# Nanobody substitutions against a Bacillota DUF4160 protein

The target is a DUF4160 domain-containing protein from Bacillota.

Target sequence, possibly a single domain of the protein: MPELCRFYNIVIKMIYSDNGQHNKPHFHVYYAEFEASVGVDGELLAGSLPVKQLKLVQAWAAIHEEELYKAWNMAVKNVPFGKIEPLR

Starting nanobody (VHH), numbered sequentially along the chain: EVQLVESGGGLVQPGGSLRLSCAASGFPIREFGMSWVRQAPGKGLEWVSYISAIDGYTNYADSVKGRFTISRDNSKNTLYLQMNSLRAEDTASYYCARGPYEYGAYGVWGQGTLVTVSS

Modelled complex:
């Protein structure tokens, strides 16, 4: 599972051919014991995250929206995609 | 209060079967990845199995693959481990834990249930 980014102990990944699980562009987030699926639009789709980490992920997603849509479009086609800059 | 309580352990002969249960309270089990972990007497902790909160993906340690099955019933807020073809080396205290093995420590643990596989 290719990693897009990590910051503040949060790991963000995008899964090849993951277009059937939720009907919109999304990525997977891992933090400590928590795991979640979050839409590129910031919506929590499955799993859970602590409030602080969810807000950080949502802020990161808003900053990198265009890059996330590009990565999603490549991932659903099984085409390698690059990493995205972490939240600073 | 977040709590996990295991049950279903006991004494069983080699080749036998047991089904462990883990009742969760204080959180919905469907929102977290959940693991089974065991500790044989005098040994360290060994991860046994995992079920994902995102897509329901399951994974198993090589030592139990094909014999053990992890599952959950979200309506009962309960995690299960079906153990078949038990062997003496499966003797351990079995714990359910909240979280994936790969990315961090387990944040919530049960008290454990003892499984003894002996003639």

All structures here are computed, and every effect on binding is inferred from those models rather than measured.

## 1. Y103F

Y103F is predicted to be damaging relative to the starting nanobody. It removes the hydroxyl from a CDR3 tyrosine and keeps the aromatic ring. Neither version settles into a reliable position on the target, so the decline cannot be traced to a lost contact. The starting sequence remains the running best.

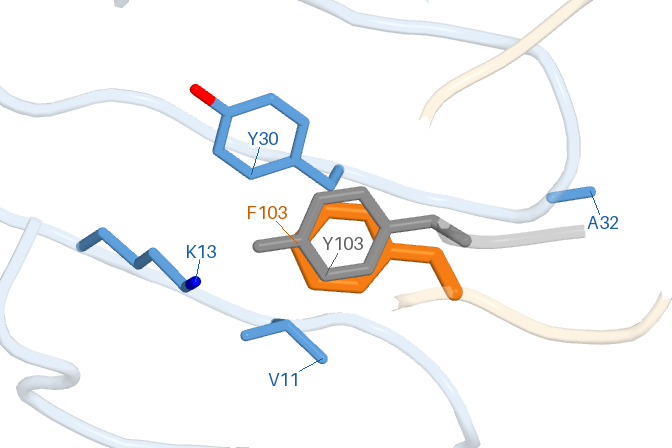
Y103F near target Val11, Lys13, Tyr30 and Ala32, with the old side chain in gray, the new one in orange and target residues in blue. Here and below, any dashes link polar atoms that lie close in one sampled model; the text counts only contacts that most of the models share.

## 2. Y50R + D55G + A105P

The combination Y50R + D55G + A105P is predicted to be damaging. CDR2 gains a positive charge and loses a negative one, while proline restricts the CDR3 backbone. The binding mode stays uncertain, leaving no contacts to explain the result, and the design is dropped.

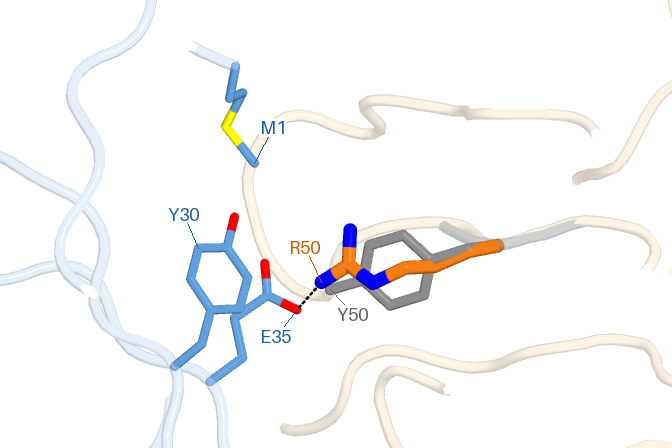
Y50R with target Met1, Tyr30 and Glu35, the old binder superimposed on the new pose.

## 3. Y103I

For Y103I, the prediction is a damaging effect. A branched aliphatic side chain replaces the flat CDR3 ring, keeping hydrophobicity but changing shape. There is no dependable complex in which to see why that matters, and the nanobody keeps Tyr103.

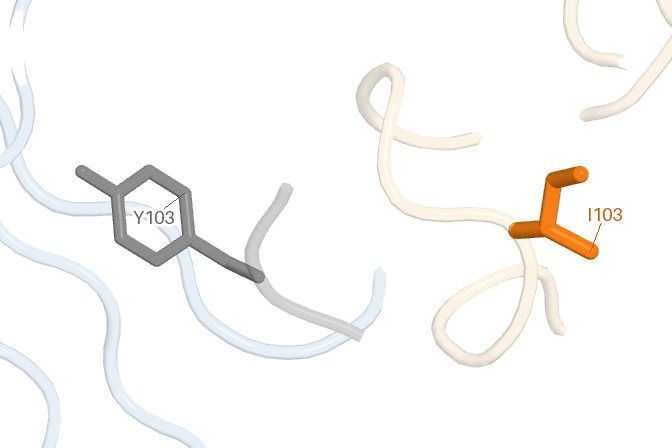
Y103I with the old binder superimposed on the new pose and no target residue near enough to draw.

## 4. F32S + R98S

F32S + R98S comes out as damaging in the prediction. Small serines replace an aromatic ring in CDR1 and a long, positively charged side chain at the base of CDR3. Both could affect loop support or target recognition, but the placement is too uncertain to tell. Neither is kept.

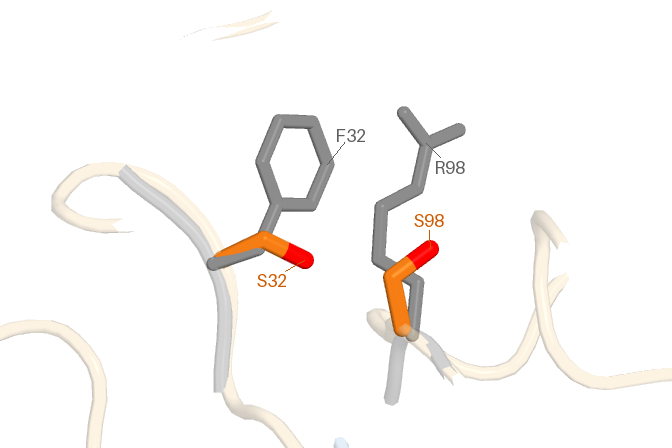
F32S + R98S, with the old binder overlaid on the new pose and no target residue within drawing range.

## 5. G99N + G107P

Together, G99N + G107P are predicted to be damaging. Both remove CDR3 glycines, which can adopt backbone angles that other residues find difficult. Restricting the loop may be the cost, although no trustworthy interface is available to check this. The running best is unchanged.

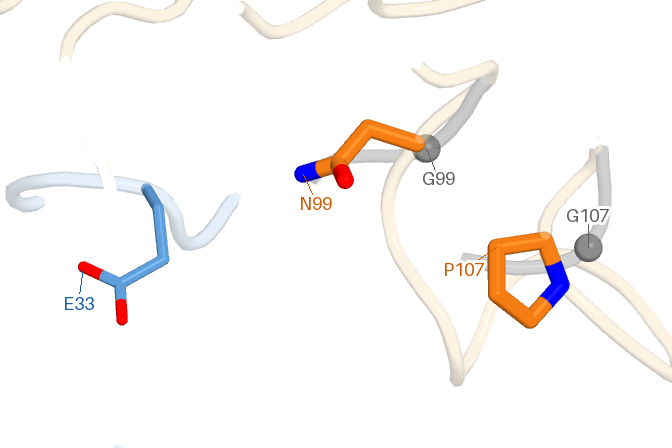
G99N + G107P with target Glu33, the old binder overlaid on the new pose.

## 6. I54K + A105L + G107Y

The predicted effect of I54K + A105L + G107Y is damaging. A hydrophobic CDR2 residue becomes charged, and two small CDR3 residues become bulky. The nanobody still finds no convincing placement, so the cause is unresolved and all three are discarded.

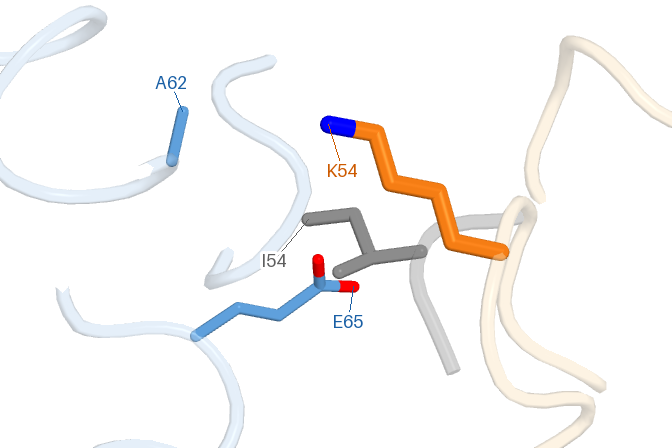
I54K with target Ala62 and Glu65, the old binder superimposed on the new pose.

## 7. P100N

P100N is predicted to be advantageous. The nanobody now takes up a credible position on the target, although its new Asn100 in CDR3 only grazes target Glu35.

So light a contact hardly explains the gain. Proline constrains the backbone and has no amide hydrogen to donate, so replacing it plausibly lets CDR3 adopt a shape that fits. This design becomes the running best, and Asn100 is carried forward.

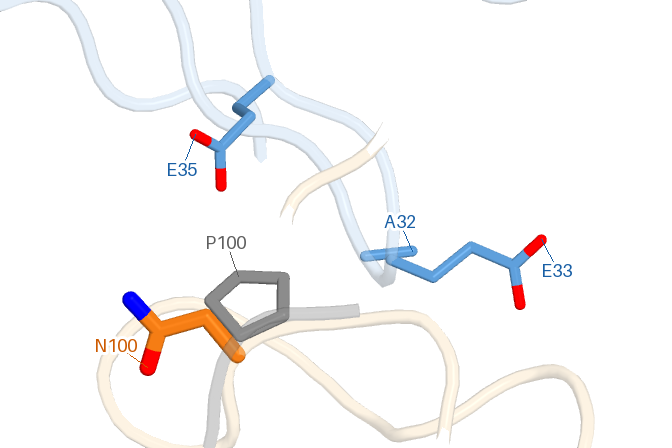
P100N beside target Ala32, Glu33 and Glu35.

## 8. Y103P

On the new background, Y103P is predicted to be severely damaging. In the running best, the nanobody's Tyr103 rests against target Lys13 and Tyr30 and hydrogen bonds to the lysine. With proline, the model no longer places the nanobody reliably.

A lysine's long hydrocarbon stem and a tyrosine's ring both make good partners for an aromatic side chain. Proline probably cannot reach across that surface, and it may also distort CDR3. Tyr103 stays.

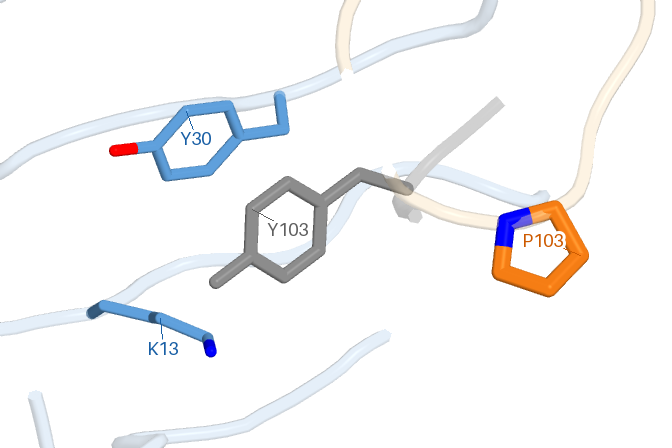
Y103P with target Lys13 and Tyr30, the variant laid onto the earlier design's pose.

## 9. Y50P + N100Y

Y50P + N100Y is predicted to be very damaging. Beforehand, the nanobody's Tyr50 in CDR2 hydrogen bonds to and lies against target Glu35, which its Asn100 also brushes. Afterwards there is no well-defined complex.

Both substitutions alter the surroundings of the same glutamate, one removing a hydrogen-bond donor and the other adding a large ring. This design alone cannot show which is responsible, and the pair is not retained.

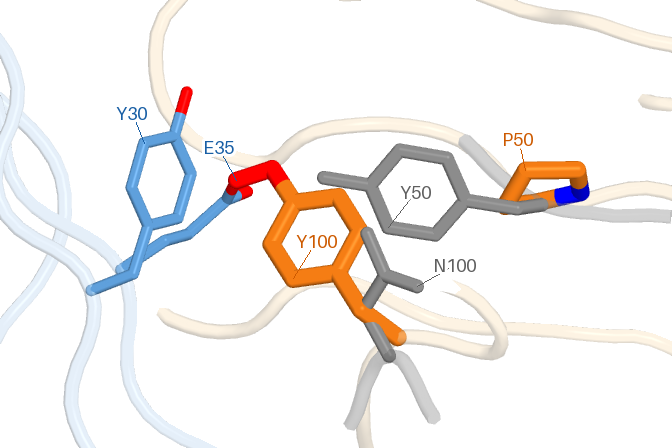
N100Y + Y50P near target Tyr30 and Glu35.

## 10. I54V + G107K

With I54V + G107K, the predicted outcome is strongly damaging. The nanobody's Ile54 in CDR2 covers a broad patch of target strand residues: His28, Tyr30, Glu35, Ala36 and Ser37. Its Gly107 in CDR3 makes a backbone hydrogen bond to target Glu33. The variant loses this binding mode.

Valine is one carbon shorter and may fill the patch less well. Lysine looks attractive near a glutamate, but it could disturb the backbone geometry that glycine allows. Either explanation is possible, and both original residues stay.

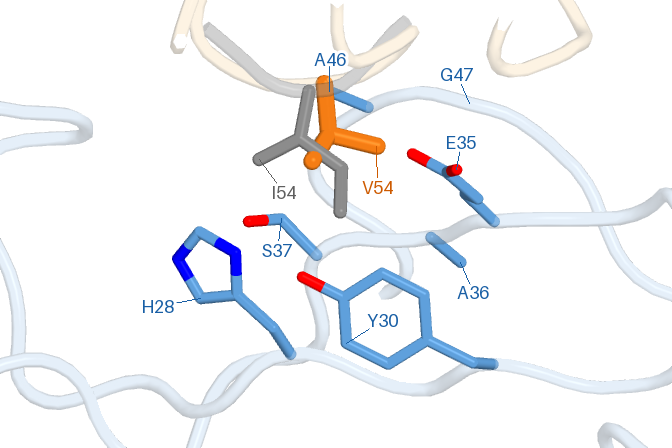
I54V with target His28, Tyr30, Glu35, Ala36, Ser37, Ala46 and Gly47.

## 11. Y57S + Y103F + A105N

Y57S + Y103F + A105N is predicted to be advantageous. In CDR3, Phe103 still sits against target Lys13 and Tyr30 but gives up the tyrosine's hydrogen bond. Asn105 makes firmer contact with target Ala32, where the old alanine only skimmed target Ala32 and Glu33. Position 57 in CDR2 has no consistent target contact before or after.

Better filling of the space beside the target's loop may help, though no single substitution can be credited. Y103F was unfavorable alone in design 1, but that background had no settled binding mode. Here the hydroxyl appears dispensable. All three substitutions enter the running best.

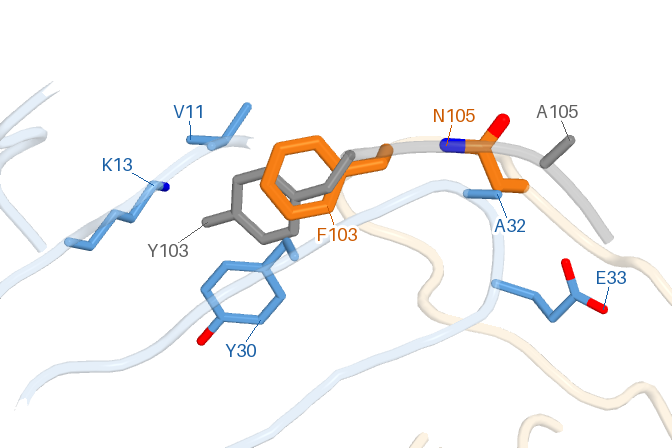
Y103F + A105N with target Val11, Lys13, Tyr30, Ala32 and Glu33.

## 12. S52R + A53W + N105G

A heavily damaging effect is predicted for S52R + A53W + N105G. In the running best, CDR2 holds target Glu35 closely: Ser52 hydrogen bonds to it, while Ala53 nestles against it and adds a backbone hydrogen bond. The nanobody's Asn105 leans on target Ala32. No reliable complex survives the change.

Backbone hydrogen bonding requires a close approach, so arginine and tryptophan probably crowd this site, despite arginine's complementary charge. Glycine also removes the side chain at 105 and may contribute. The design is set aside.

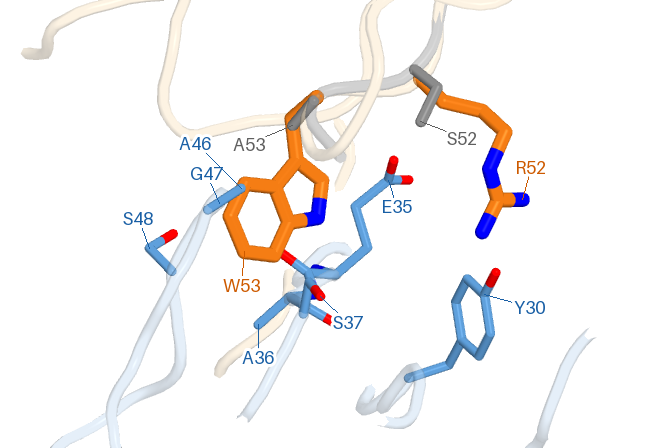
S52R + A53W laid onto the earlier design's pose, with target Tyr30, Glu35, Ala36, Ser37 and Ala46 to Ser48.

## 13. F103Y + N105S

F103Y + N105S is predicted to be tolerated, with essentially no net change. The nanobody's Tyr103 contacts target Lys13 and Tyr30 as phenylalanine does, without recovering the earlier hydrogen bond. Ser105 trades asparagine's packing for a hydrogen bond between its own backbone and that of target Ala32. Nearby, the nanobody's Glu102 loses its salt bridge to target Lys13.

These gains and losses may roughly cancel. Either aromatic ring seems workable at 103, and the running best keeps Phe103 and Asn105.

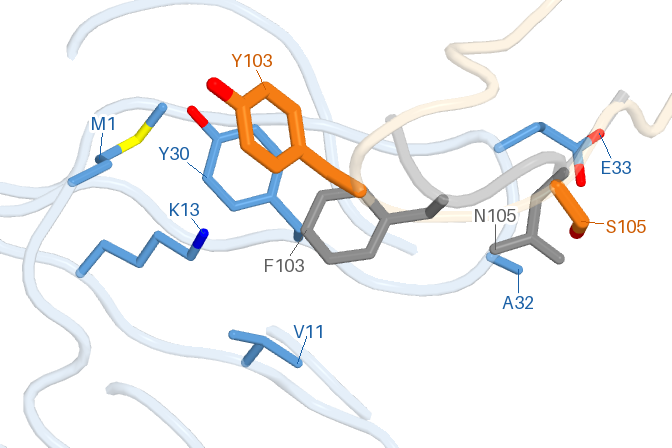
F103Y + N105S with target Met1, Val11, Lys13, Tyr30, Ala32 and Glu33.

## 14. E31V + Y50P

The pair E31V + Y50P is predicted to be advantageous. In CDR1, Val31 preserves the backbone hydrogen bonding that Glu31 made with target Ser48 and adds packing against target Gly47 and Ser48. A compact, nonpolar side chain plausibly suits this small-residue loop better than a charged one.

Pro50 gives up the tyrosine's hydrogen bond and packing with target Glu35 and makes no lasting contact of its own. Meanwhile, the nanobody's Asn100 gains packing against target Tyr30 and Glu35 and a hydrogen bond to the backbone of target Ala32. Removing the tyrosine may let CDR3 settle closer, but the two substitutions' contributions cannot be separated.

Since Pro50 is acceptable here, N100Y becomes the likelier cause of the loss in design 9, although the backgrounds differ. Val31 and Pro50 both join the running best.

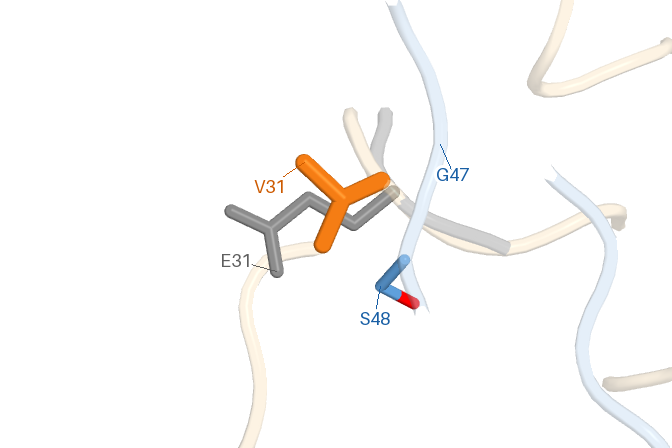
E31V beside target Gly47 and Ser48.

## 15. G33H + R98I + V108K

G33H + R98I + V108K is predicted to be highly damaging. In the running best, the nanobody's Arg98 forms a salt bridge with target Glu33, which its Val108 touches lightly. Its Gly33 in CDR1 just reaches target Glu35. The variant has no dependable placement.

Isoleucine cannot pair with a glutamate, and lysine at 108 does not rescue the design. Histidine may also crowd a spot where glycine takes up almost no room. The lost salt bridge is a reasonable suspect but is not isolated. None of the three is kept.

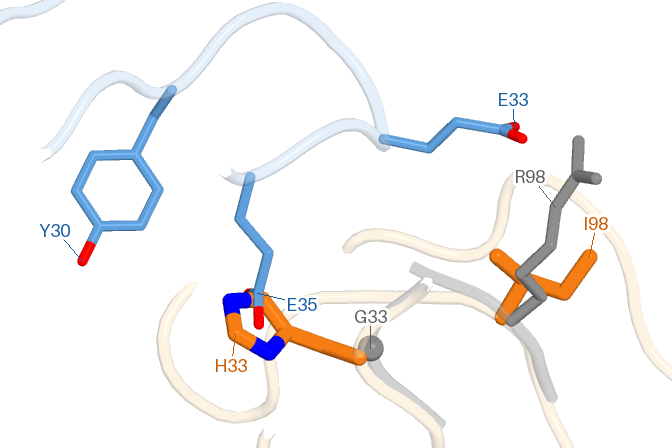
R98I + G33H with target Tyr30, Glu33 and Glu35, the variant superimposed on the earlier design's pose.

## 16. G99R

On its own, G99R is predicted to be severely damaging. The nanobody's Gly99 in CDR3 lies just within reach of target Glu33 and Glu35, and with arginine the binding mode is lost.

A positive charge near acidic residues might seem ideal, but this position probably needs glycine's small size or backbone freedom. That reading also fits the G99N combination in design 5. Gly99 stays.

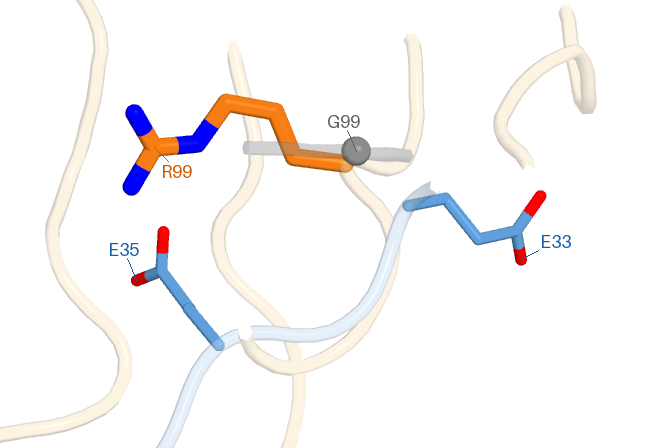
G99R with target Glu33 and Glu35, the variant laid onto the earlier design's pose.

## What this target wants from a binder

The best design overall is design 14, which carries E31V + Y50P + Y57S + P100N + Y103F + A105N. It is predicted to be far better than the start, although its modelled interface is only moderately certain.

Final sequence: EVQLVESGGGLVQPGGSLRLSCAASGFPIRVFGMSWVRQAPGKGLEWVSPISAIDGSTNYADSVKGRFTISRDNSKNTLYLQMNSLRAEDTASYYCARGNYEFGNYGVWGQGTLVTVSS

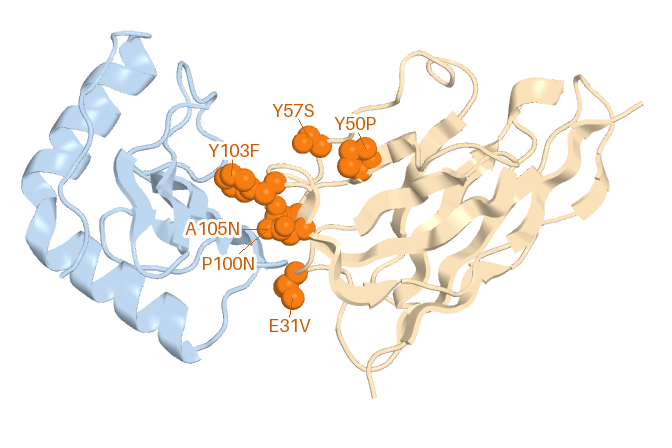
The whole final complex, with the target in pale blue, the binder in pale orange and side chains that differ from the start as orange spheres.

The predictions favor a binder that fits closely around the target's stretch from Tyr30 to Ala36. In CDR2, that means small residues at 52 and 53 that hydrogen bond to target Glu35, and a hydrophobic Ile54 against target His28, Tyr30, Glu35 and Ala36. The binder's Asp55 also contacts target Gln21.

In CDR3, the models favor a compact polar residue at 100. Asn100, the only substitution that helps in isolation, ends up hydrogen bonding to the backbone of target Ala32 and Phe34. An aromatic ring at 103 covers target Val11, Lys13 and Tyr30, while asparagine, or perhaps serine, at 105 meets target Ala32. The binder's Arg98 and Glu102 supply salt bridges to target Glu33 and Lys13, respectively.

In CDR1, the favored arrangement has Val31 against target Gly47 and Ser48, with its backbone hydrogen bonding intact, and Phe32 against target Phe34.

The predictions argue against proline at binder positions 100 and 103 and arginine at 99. Less directly, because these changes come in combinations, they disfavor bulk at 33, 52, 53 and 100 and the replacement of Ile54, Arg98 or Gly107. Near the target's glutamates, a complementary charge appears useful only where there is room for it.